# Nanobody variants against a Rickettsia tellurite resistance-like protein

The target was a tellurite resistance-like protein from Rickettsia, possibly a single domain of it. The site lay across strands rich in aromatic and aliphatic side chains, together with neighbouring loops that carried several charges. All structures and binding effects described here were predicted by computation, and none was measured.

Target sequence: MNFKELFDGVWAQATLLHVPYNETINVYKKIHAALKTEGLFYTSYKYGSDIMQVNDRDFYNMNEDTIMPYFDGLFDIIKIWTEEDSRSKVAPSKDGLWLNFIVKKK

Starting nanobody: QLQLVESGGGLVQAGGSLRLSCTASGSSNFMGWFRQGPGKEREFVASIFVDDGLTYYVDSVKGRFTISRDNAKNTLYLQMNSLKSEDTAVYYCAALQIRNGEMSDHWGKGTRVTVSS

Predicted starting complex, target first:
Amino acid sequence: MNFKELFDGVWAQATLLHVPYNETINVYKKIHAALKTEGLFYTSYKYGSDIMQVNDRDFYNMNEDTIMPYFDGLFDIIKIWTEEDSRSKVAPSKDGLWLNFIVKKK
Amino acid sequence: QLQLVESGGGLVQAGGSLRLSCTASGSSNFMGWFRQGPGKEREFVASIFVDDGLTYYVDSVKGRFTISRDNAKNTLYLQMNSLKSEDTAVYYCAALQIRNGEMSDHWGKGTRVTVSS
């Protein structure tokens, strides 16, 4: 998991799509603890509900329904959207879509 | 590479008004203003989501400063009213881009605002 701050710490981003589903809630709890009051947090997944392996890395895909339990009690959702992956034909999901979240520390 | 160019800074009397502009060379998801006063750390002032116009302000500027954006000109504004000496700072335009699951921030060079008593 990579965590970085942007916008002088008003925003944070982390790379979470390699975190196994059973470990994901604990990672979100750690991120929540690290954020400033009212902190904004961005993360993304490939769209889906499956686990895919690309180049010896596992991708733990998410959709709108599977992600919501991880935010409950920790974050308010500010924005959620999908976006086509313009860079690669080798995608972990069938649709080649990114699922993006902007959330605020509750 | 997103370029951000601020303008509109200058010398103004306390109680006066000034409007800052920031022209962006491309699109972004989130824009804002930061400032760095003499001997201080750079601090957040105001921000706006580009798509729906949702805004945030630091408490010390609420009711006095208004952030806005002209989509056609790709220009961010900061209207500063009822200026105080503590508003003296270099004001920086900043933008966040989100592309292919990655976020990056971009900063202008700043424009100087001096509020004289």

Numbering is sequential along each chain and follows no antibody scheme. Each candidate was made from the template, the best design up to that point, and compared with it.

## 1. S104I

Binder S104 only grazed target L6. Isoleucine left the score essentially unchanged and was not kept. It found no lasting partner on the target, which suggested that this position offered little for a hydrophobic side chain to cover.

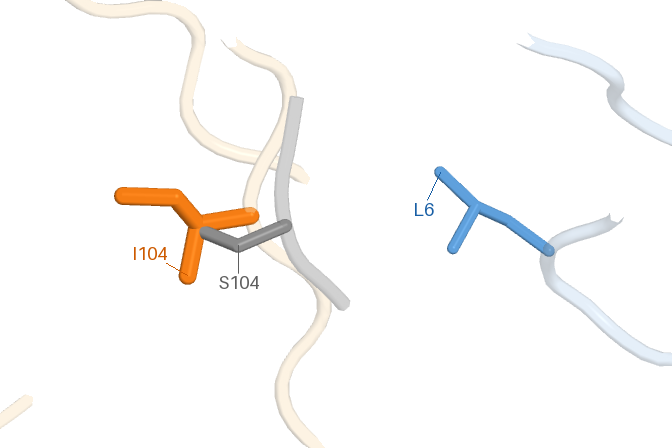
S104I near target L6, with the old side chain in gray, the new one in orange and the target in blue. The close-ups each come from a single predicted structure, whose polar contacts are dashed; the discussion ignores those that don't recur across predictions.

## 2. N100W

Binder N100 hydrogen-bonded to the side chain and backbone of target loop residue S86 and rested against R87. The candidate came out level with the template. Tryptophan lay against target D85, R87 and W98 and made a backbone hydrogen bond to E83, perhaps compensating for the lost S86 bonds.

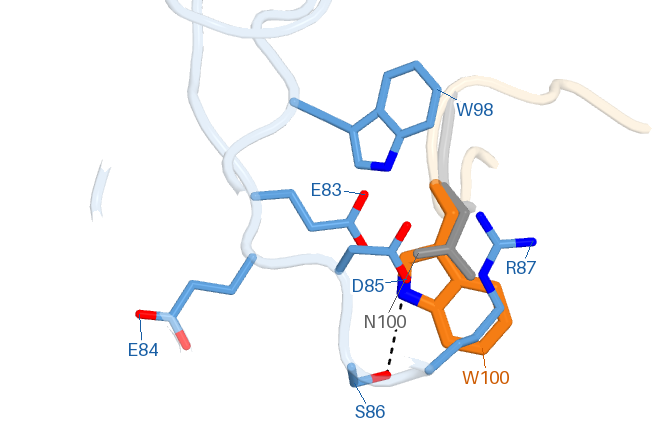
N100W with target E83 through R87 and W98.

## 3. N100R

Arginine replaced the same binder asparagine beside target S86 and R87. Neither a gain nor a loss was predicted. Arginine held no stable contact with the target, so the contacts did not explain why it was tolerated.

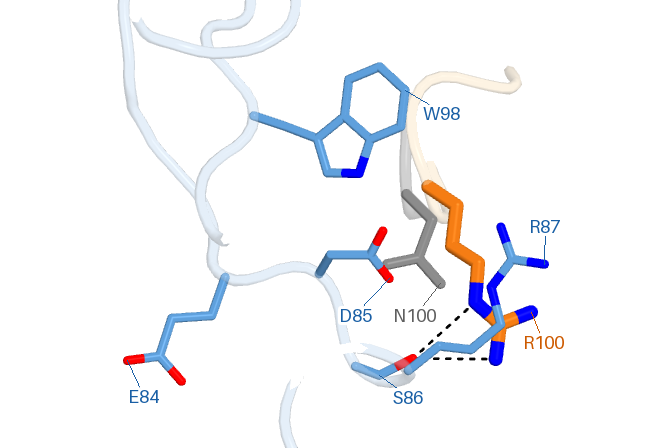
N100R with target E84 through R87 and W98.

## 4. F30M

Binder F30 sat against the rings of target F7 and W11. By the score, methionine was about equivalent, and the template stayed. It kept W11 but lost F7, while binder D105 picked up a contact with F7. A flexible hydrophobic side chain apparently sufficed here.

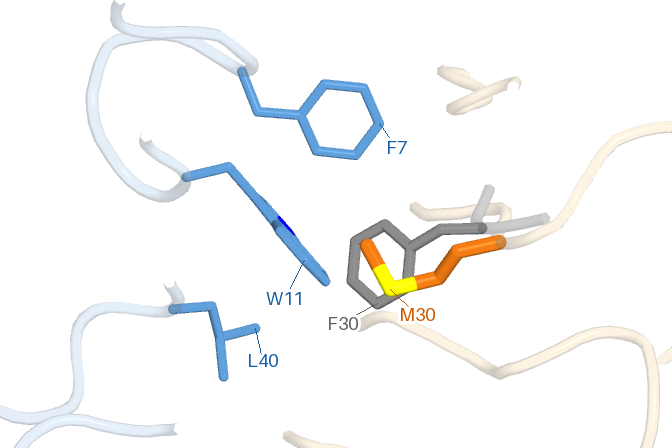
F30M beside target F7, W11 and L40.

## 5. L96V/N100E

Binder L96 touched target L6, F7 and W11, while binder N100 engaged S86 and R87. The pair made no appreciable difference to the score and was set aside.

Valine reached only target F7. Glutamate hydrogen-bonded to target S86 and W98, but placed its negative charge near E83 and D85. Favorable and unfavorable effects may have cancelled.

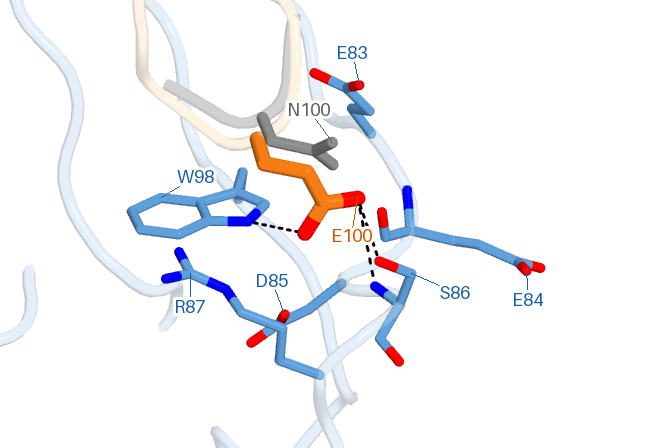
N100E with target E83 through R87 and W98.

## 6. G101S

The backbone of binder G101 hydrogen-bonded to S44 on a target strand. Serine scored on a par with glycine and was not adopted. It bonded to target S44, made a backbone hydrogen bond to Q13 and touched W98, so there seemed to be room for a small side chain.

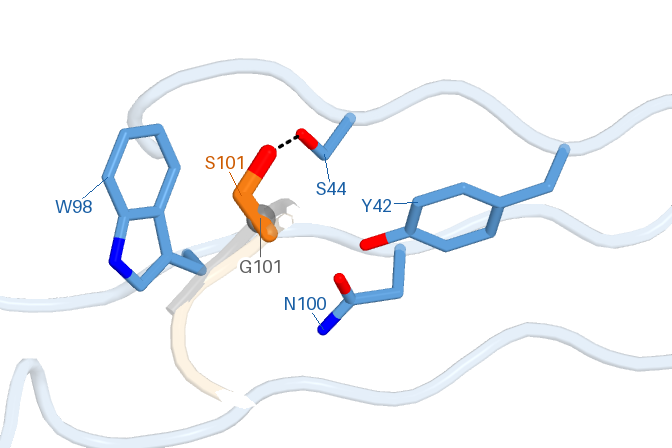
G101S among target Y42, S44, W98 and N100.

## 7. L96V

Binder L96, in contact with target L6, F7 and W11, was now shortened on its own. The result was a predicted gain, and this candidate became the template.

Valine retained only target F7, but binder N100 gained a contact with target D85, and binder G101 a backbone hydrogen bond to target Y42. The smaller residue may have let the binder loop settle more favorably. The comparison also suggested that N100E had offset this benefit in candidate 5, possibly through charge repulsion.

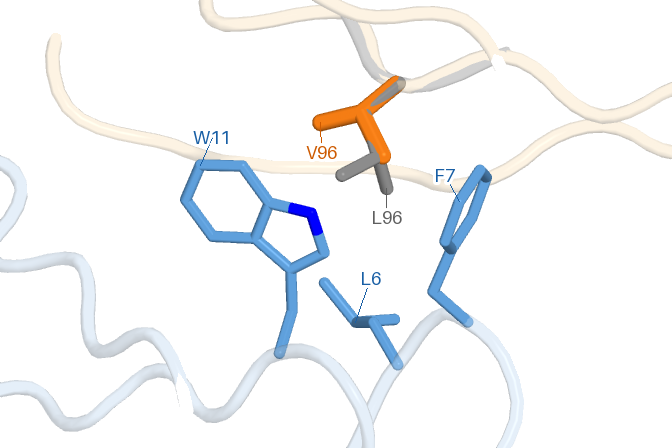
L96V beside target L6, F7 and W11.

## 8. Y56N/M103L

Binder Y56 brushed target I78. Binder M103 lay among target L6, W11 and Y42, with its backbone bonded to Q13. This candidate was superior by the score, and both mutations were carried forward.

Asparagine had no persistent target contact, leucine preserved the contacts of methionine, and binder V96 now reached target W11. The less flexible leucine may have suited this hydrophobic patch, but the gain could not be assigned to either mutation alone.

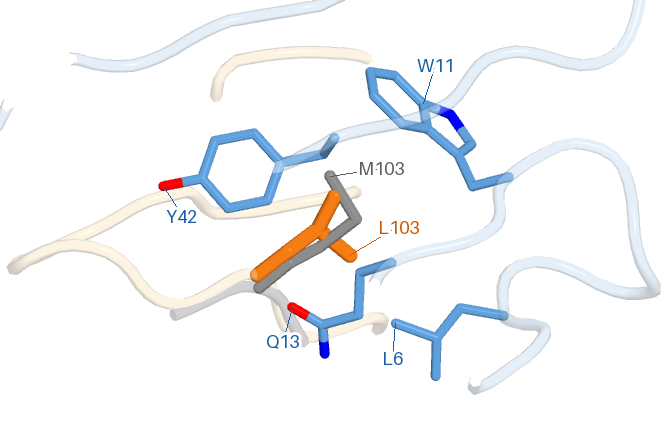
M103L among target L6, W11, Q13 and Y42.

## 9. G101Y

In this template, the backbone of binder G101 bonded to both target Y42 and S44. Tyrosine brought a large predicted loss.

It lay against target R87 and W98 and formed hydrogen bonds to Q13 and E84, but both of the glycine's bonds disappeared. Binder N100 also lost its bond to the target S86 backbone. The bulky ring probably displaced the binder loop.

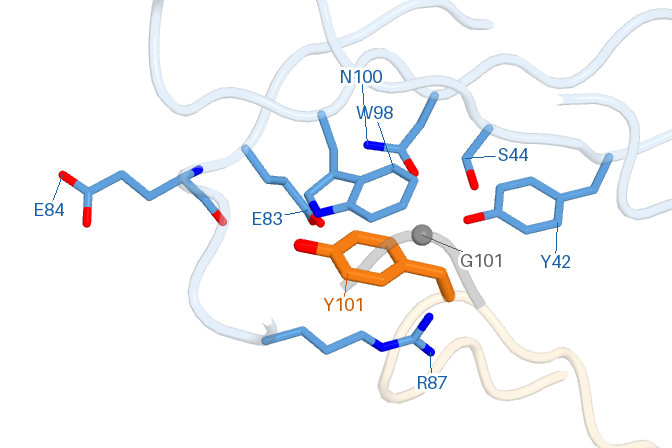
G101Y with target Y42, S44, E84, R87 and W98.

## 10. N100G

Besides bonding to target S86, binder N100 now touched D85 and R87 and made backbone hydrogen bonds to E83 and W98. Glycine was inferior by the score. Only a faint contact with target E83 remained, and binder G101 lost its bonds to target Y42 and S44. In this template, asparagine seemed to help hold the neighbouring backbone in place.

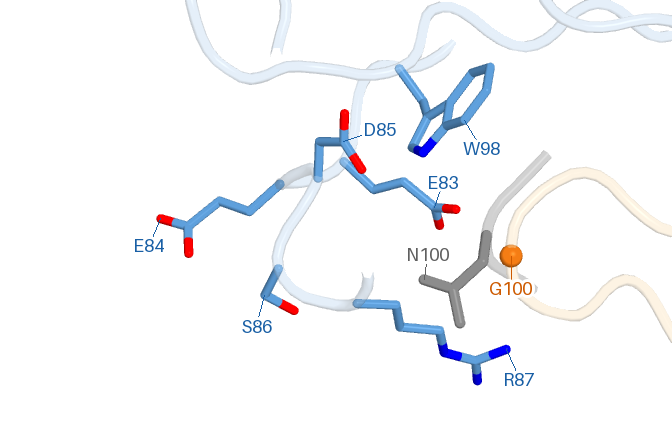
N100G with target E83 through R87 and W98.

## 11. F30M/N100K

Binder F30 contacted target F7, W11 and L40, and binder N100 held the target loop around S86. A large loss was predicted for the pair.

Methionine gave up F7, lysine only skimmed D85 and S86, and binder F49 lost target W11. Losing the asparagine's hydrogen bonds was a plausible cause. However, F30M and the similarly charged N100R had each been tolerated in the starting design, so the effect may have depended on the template or the combination.

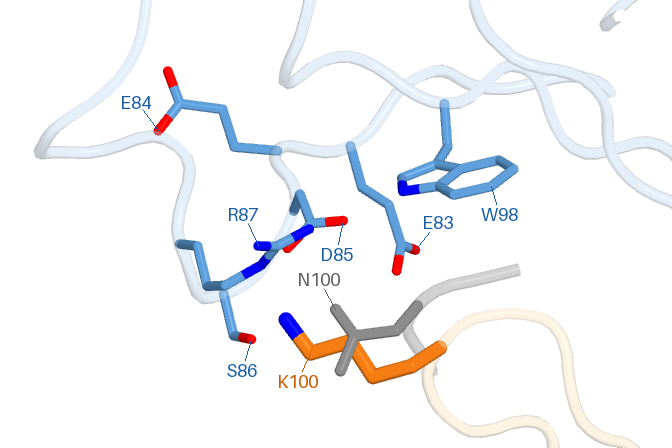
N100K with target E83 through R87 and W98.

## 12. G101A

Alanine added a methyl group at binder G101, whose backbone bonded to target Y42 and S44. The score held steady, and glycine stayed. Alanine lost both bonds but touched target W98. This suggested that the trouble with tyrosine had been its bulk more than the loss of those bonds.

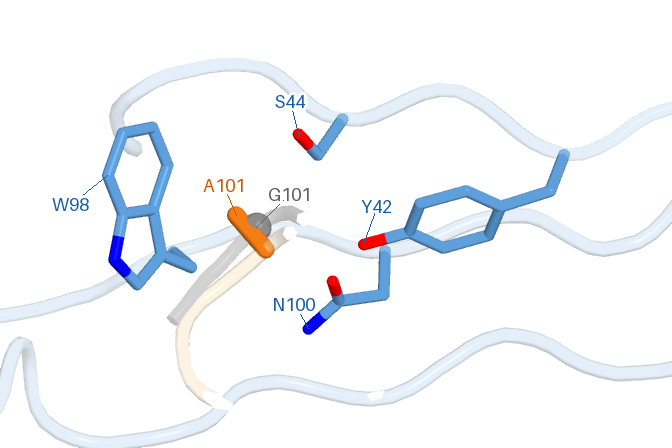
G101A among target Y42, S44, W98 and N100.

## 13. E102A

Binder E102 made only glancing contact with target Q13 and Y42. Alanine gave a predicted gain and entered the template.

It scarcely reached Y42. Binder D105 gained target F7, while several contacts disappeared, including the backbone bond from binder L103 to target Q13. These changes did not explain the gain, though removing a charge with no partner may have lowered the cost of shedding water.

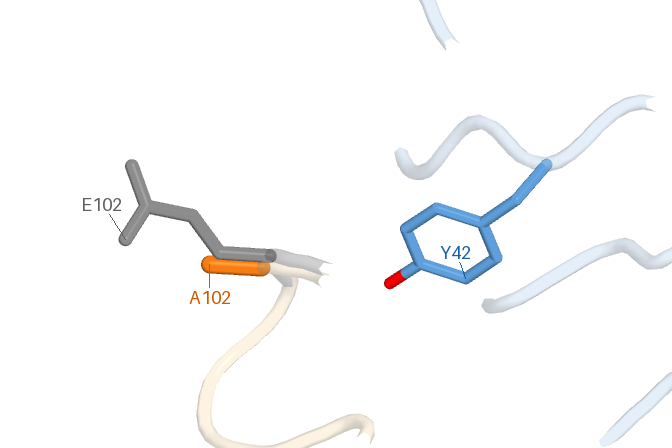
E102A beside target Y42.

## 14. I98V

Binder I98 nestled against target strand residues Y42, W81 and I102. Trimming it to valine produced a predicted loss. Valine kept Y42 and W81 but fell short of I102, so the extra carbon of isoleucine probably helped fill this hydrophobic space.

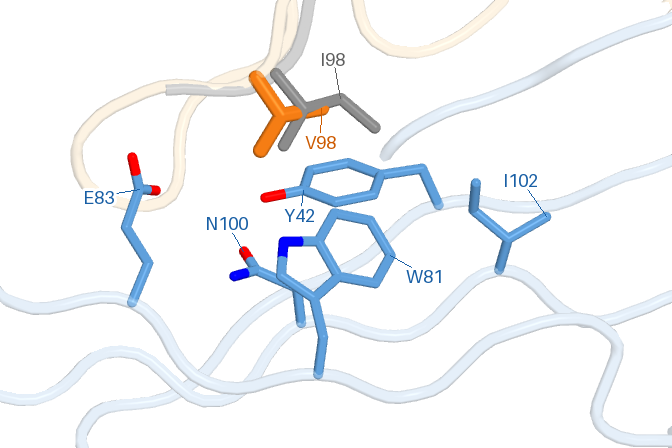
I98V with target Y42, W81 and I102.

## 15. D52S/G101S

Binder D52 formed a salt bridge with target K79, and binder G101 bonded to target Y42 and S44. By the score, the candidate was far inferior.

The nanobody could not be placed reliably on the target, so no new contacts could be read. The earlier tolerance of G101S cast suspicion on the lost salt bridge, but that was in a different template, and D52S was never tested alone.

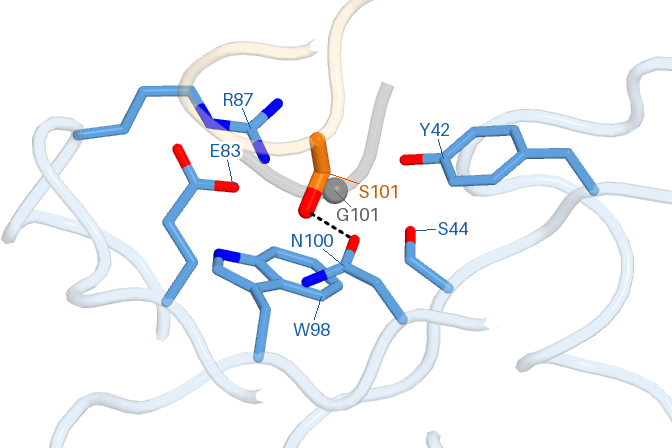
G101S with target Y42, S44, E83, R87 and W98.

## 16. N100G/L103M

Binder N100 engaged the target loop around S86, while binder L103 touched target L6, W11, Q13 and Y42. Together the mutations caused a large predicted loss.

Glycine kept the backbone bonds to target E83 and W98 but lost D85, S86 and R87. Methionine had the same partners as leucine, although binder V96 lost target W11. N100G alone had cost less in an earlier template, so restoring methionine may have added to the damage.

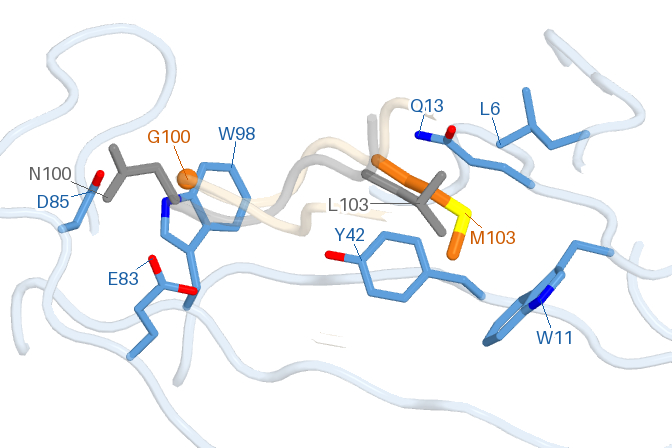
N100G/L103M with target L6, W11, Q13, Y42, E83, D85 and W98.

## The final design

The best design was candidate 13, carrying Y56N/L96V/E102A/M103L. It was far superior to the start by the score, and its interface was predicted with moderate confidence.

Final nanobody: QLQLVESGGGLVQAGGSLRLSCTASGSSNFMGWFRQGPGKEREFVASIFVDDGLTNYVDSVKGRFTISRDNAKNTLYLQMNSLKSEDTAVYYCAAVQIRNGALSDHWGKGTRVTVSS

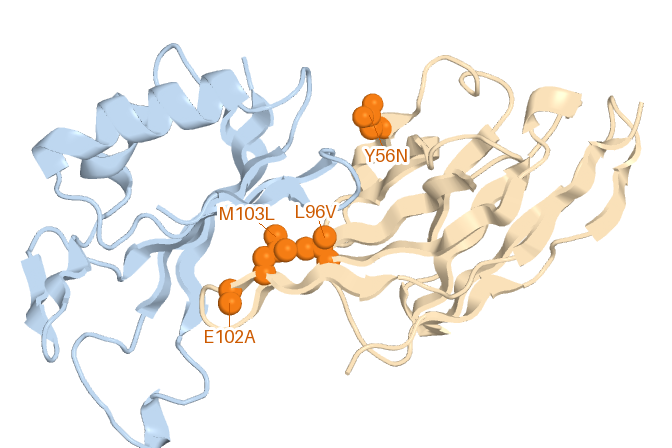
The final complex, with the target in pale blue, the binder in pale orange and the side chains of Y56N/L96V/E102A/M103L as orange spheres.

## What the target wants from a binder

The predictions favored hydrophobic cover over target L6, F7, V10, W11 and Y42. Binder F30, F34, F44, F49, A94, V96, I98, L103 and W107 supplied it, though several of these were never varied. Fit mattered more than size: valine was preferred to leucine at binder position 96, but isoleucine to valine at 98. Leucine was favored at 103, with the caveat that this position only changed alongside another.

On the polar side, the modelled interface paired binder R42 with target D8, and binder D51 and D52 with target K79. It favored asparagine at binder position 100 against the target's S86 loop, a small residue at 101, and alanine over glutamate at 102.

The predictions argued against a bulky ring at binder position 101, a shorter side chain at 98, and glycine at 100. Evidence from paired mutations also counselled caution about glutamate or lysine at 100 and about removing the acid at 52. Position 100 accepted substitutions in the starting design but fared worse with those tried later, so tolerance in one template should be rechecked in the next.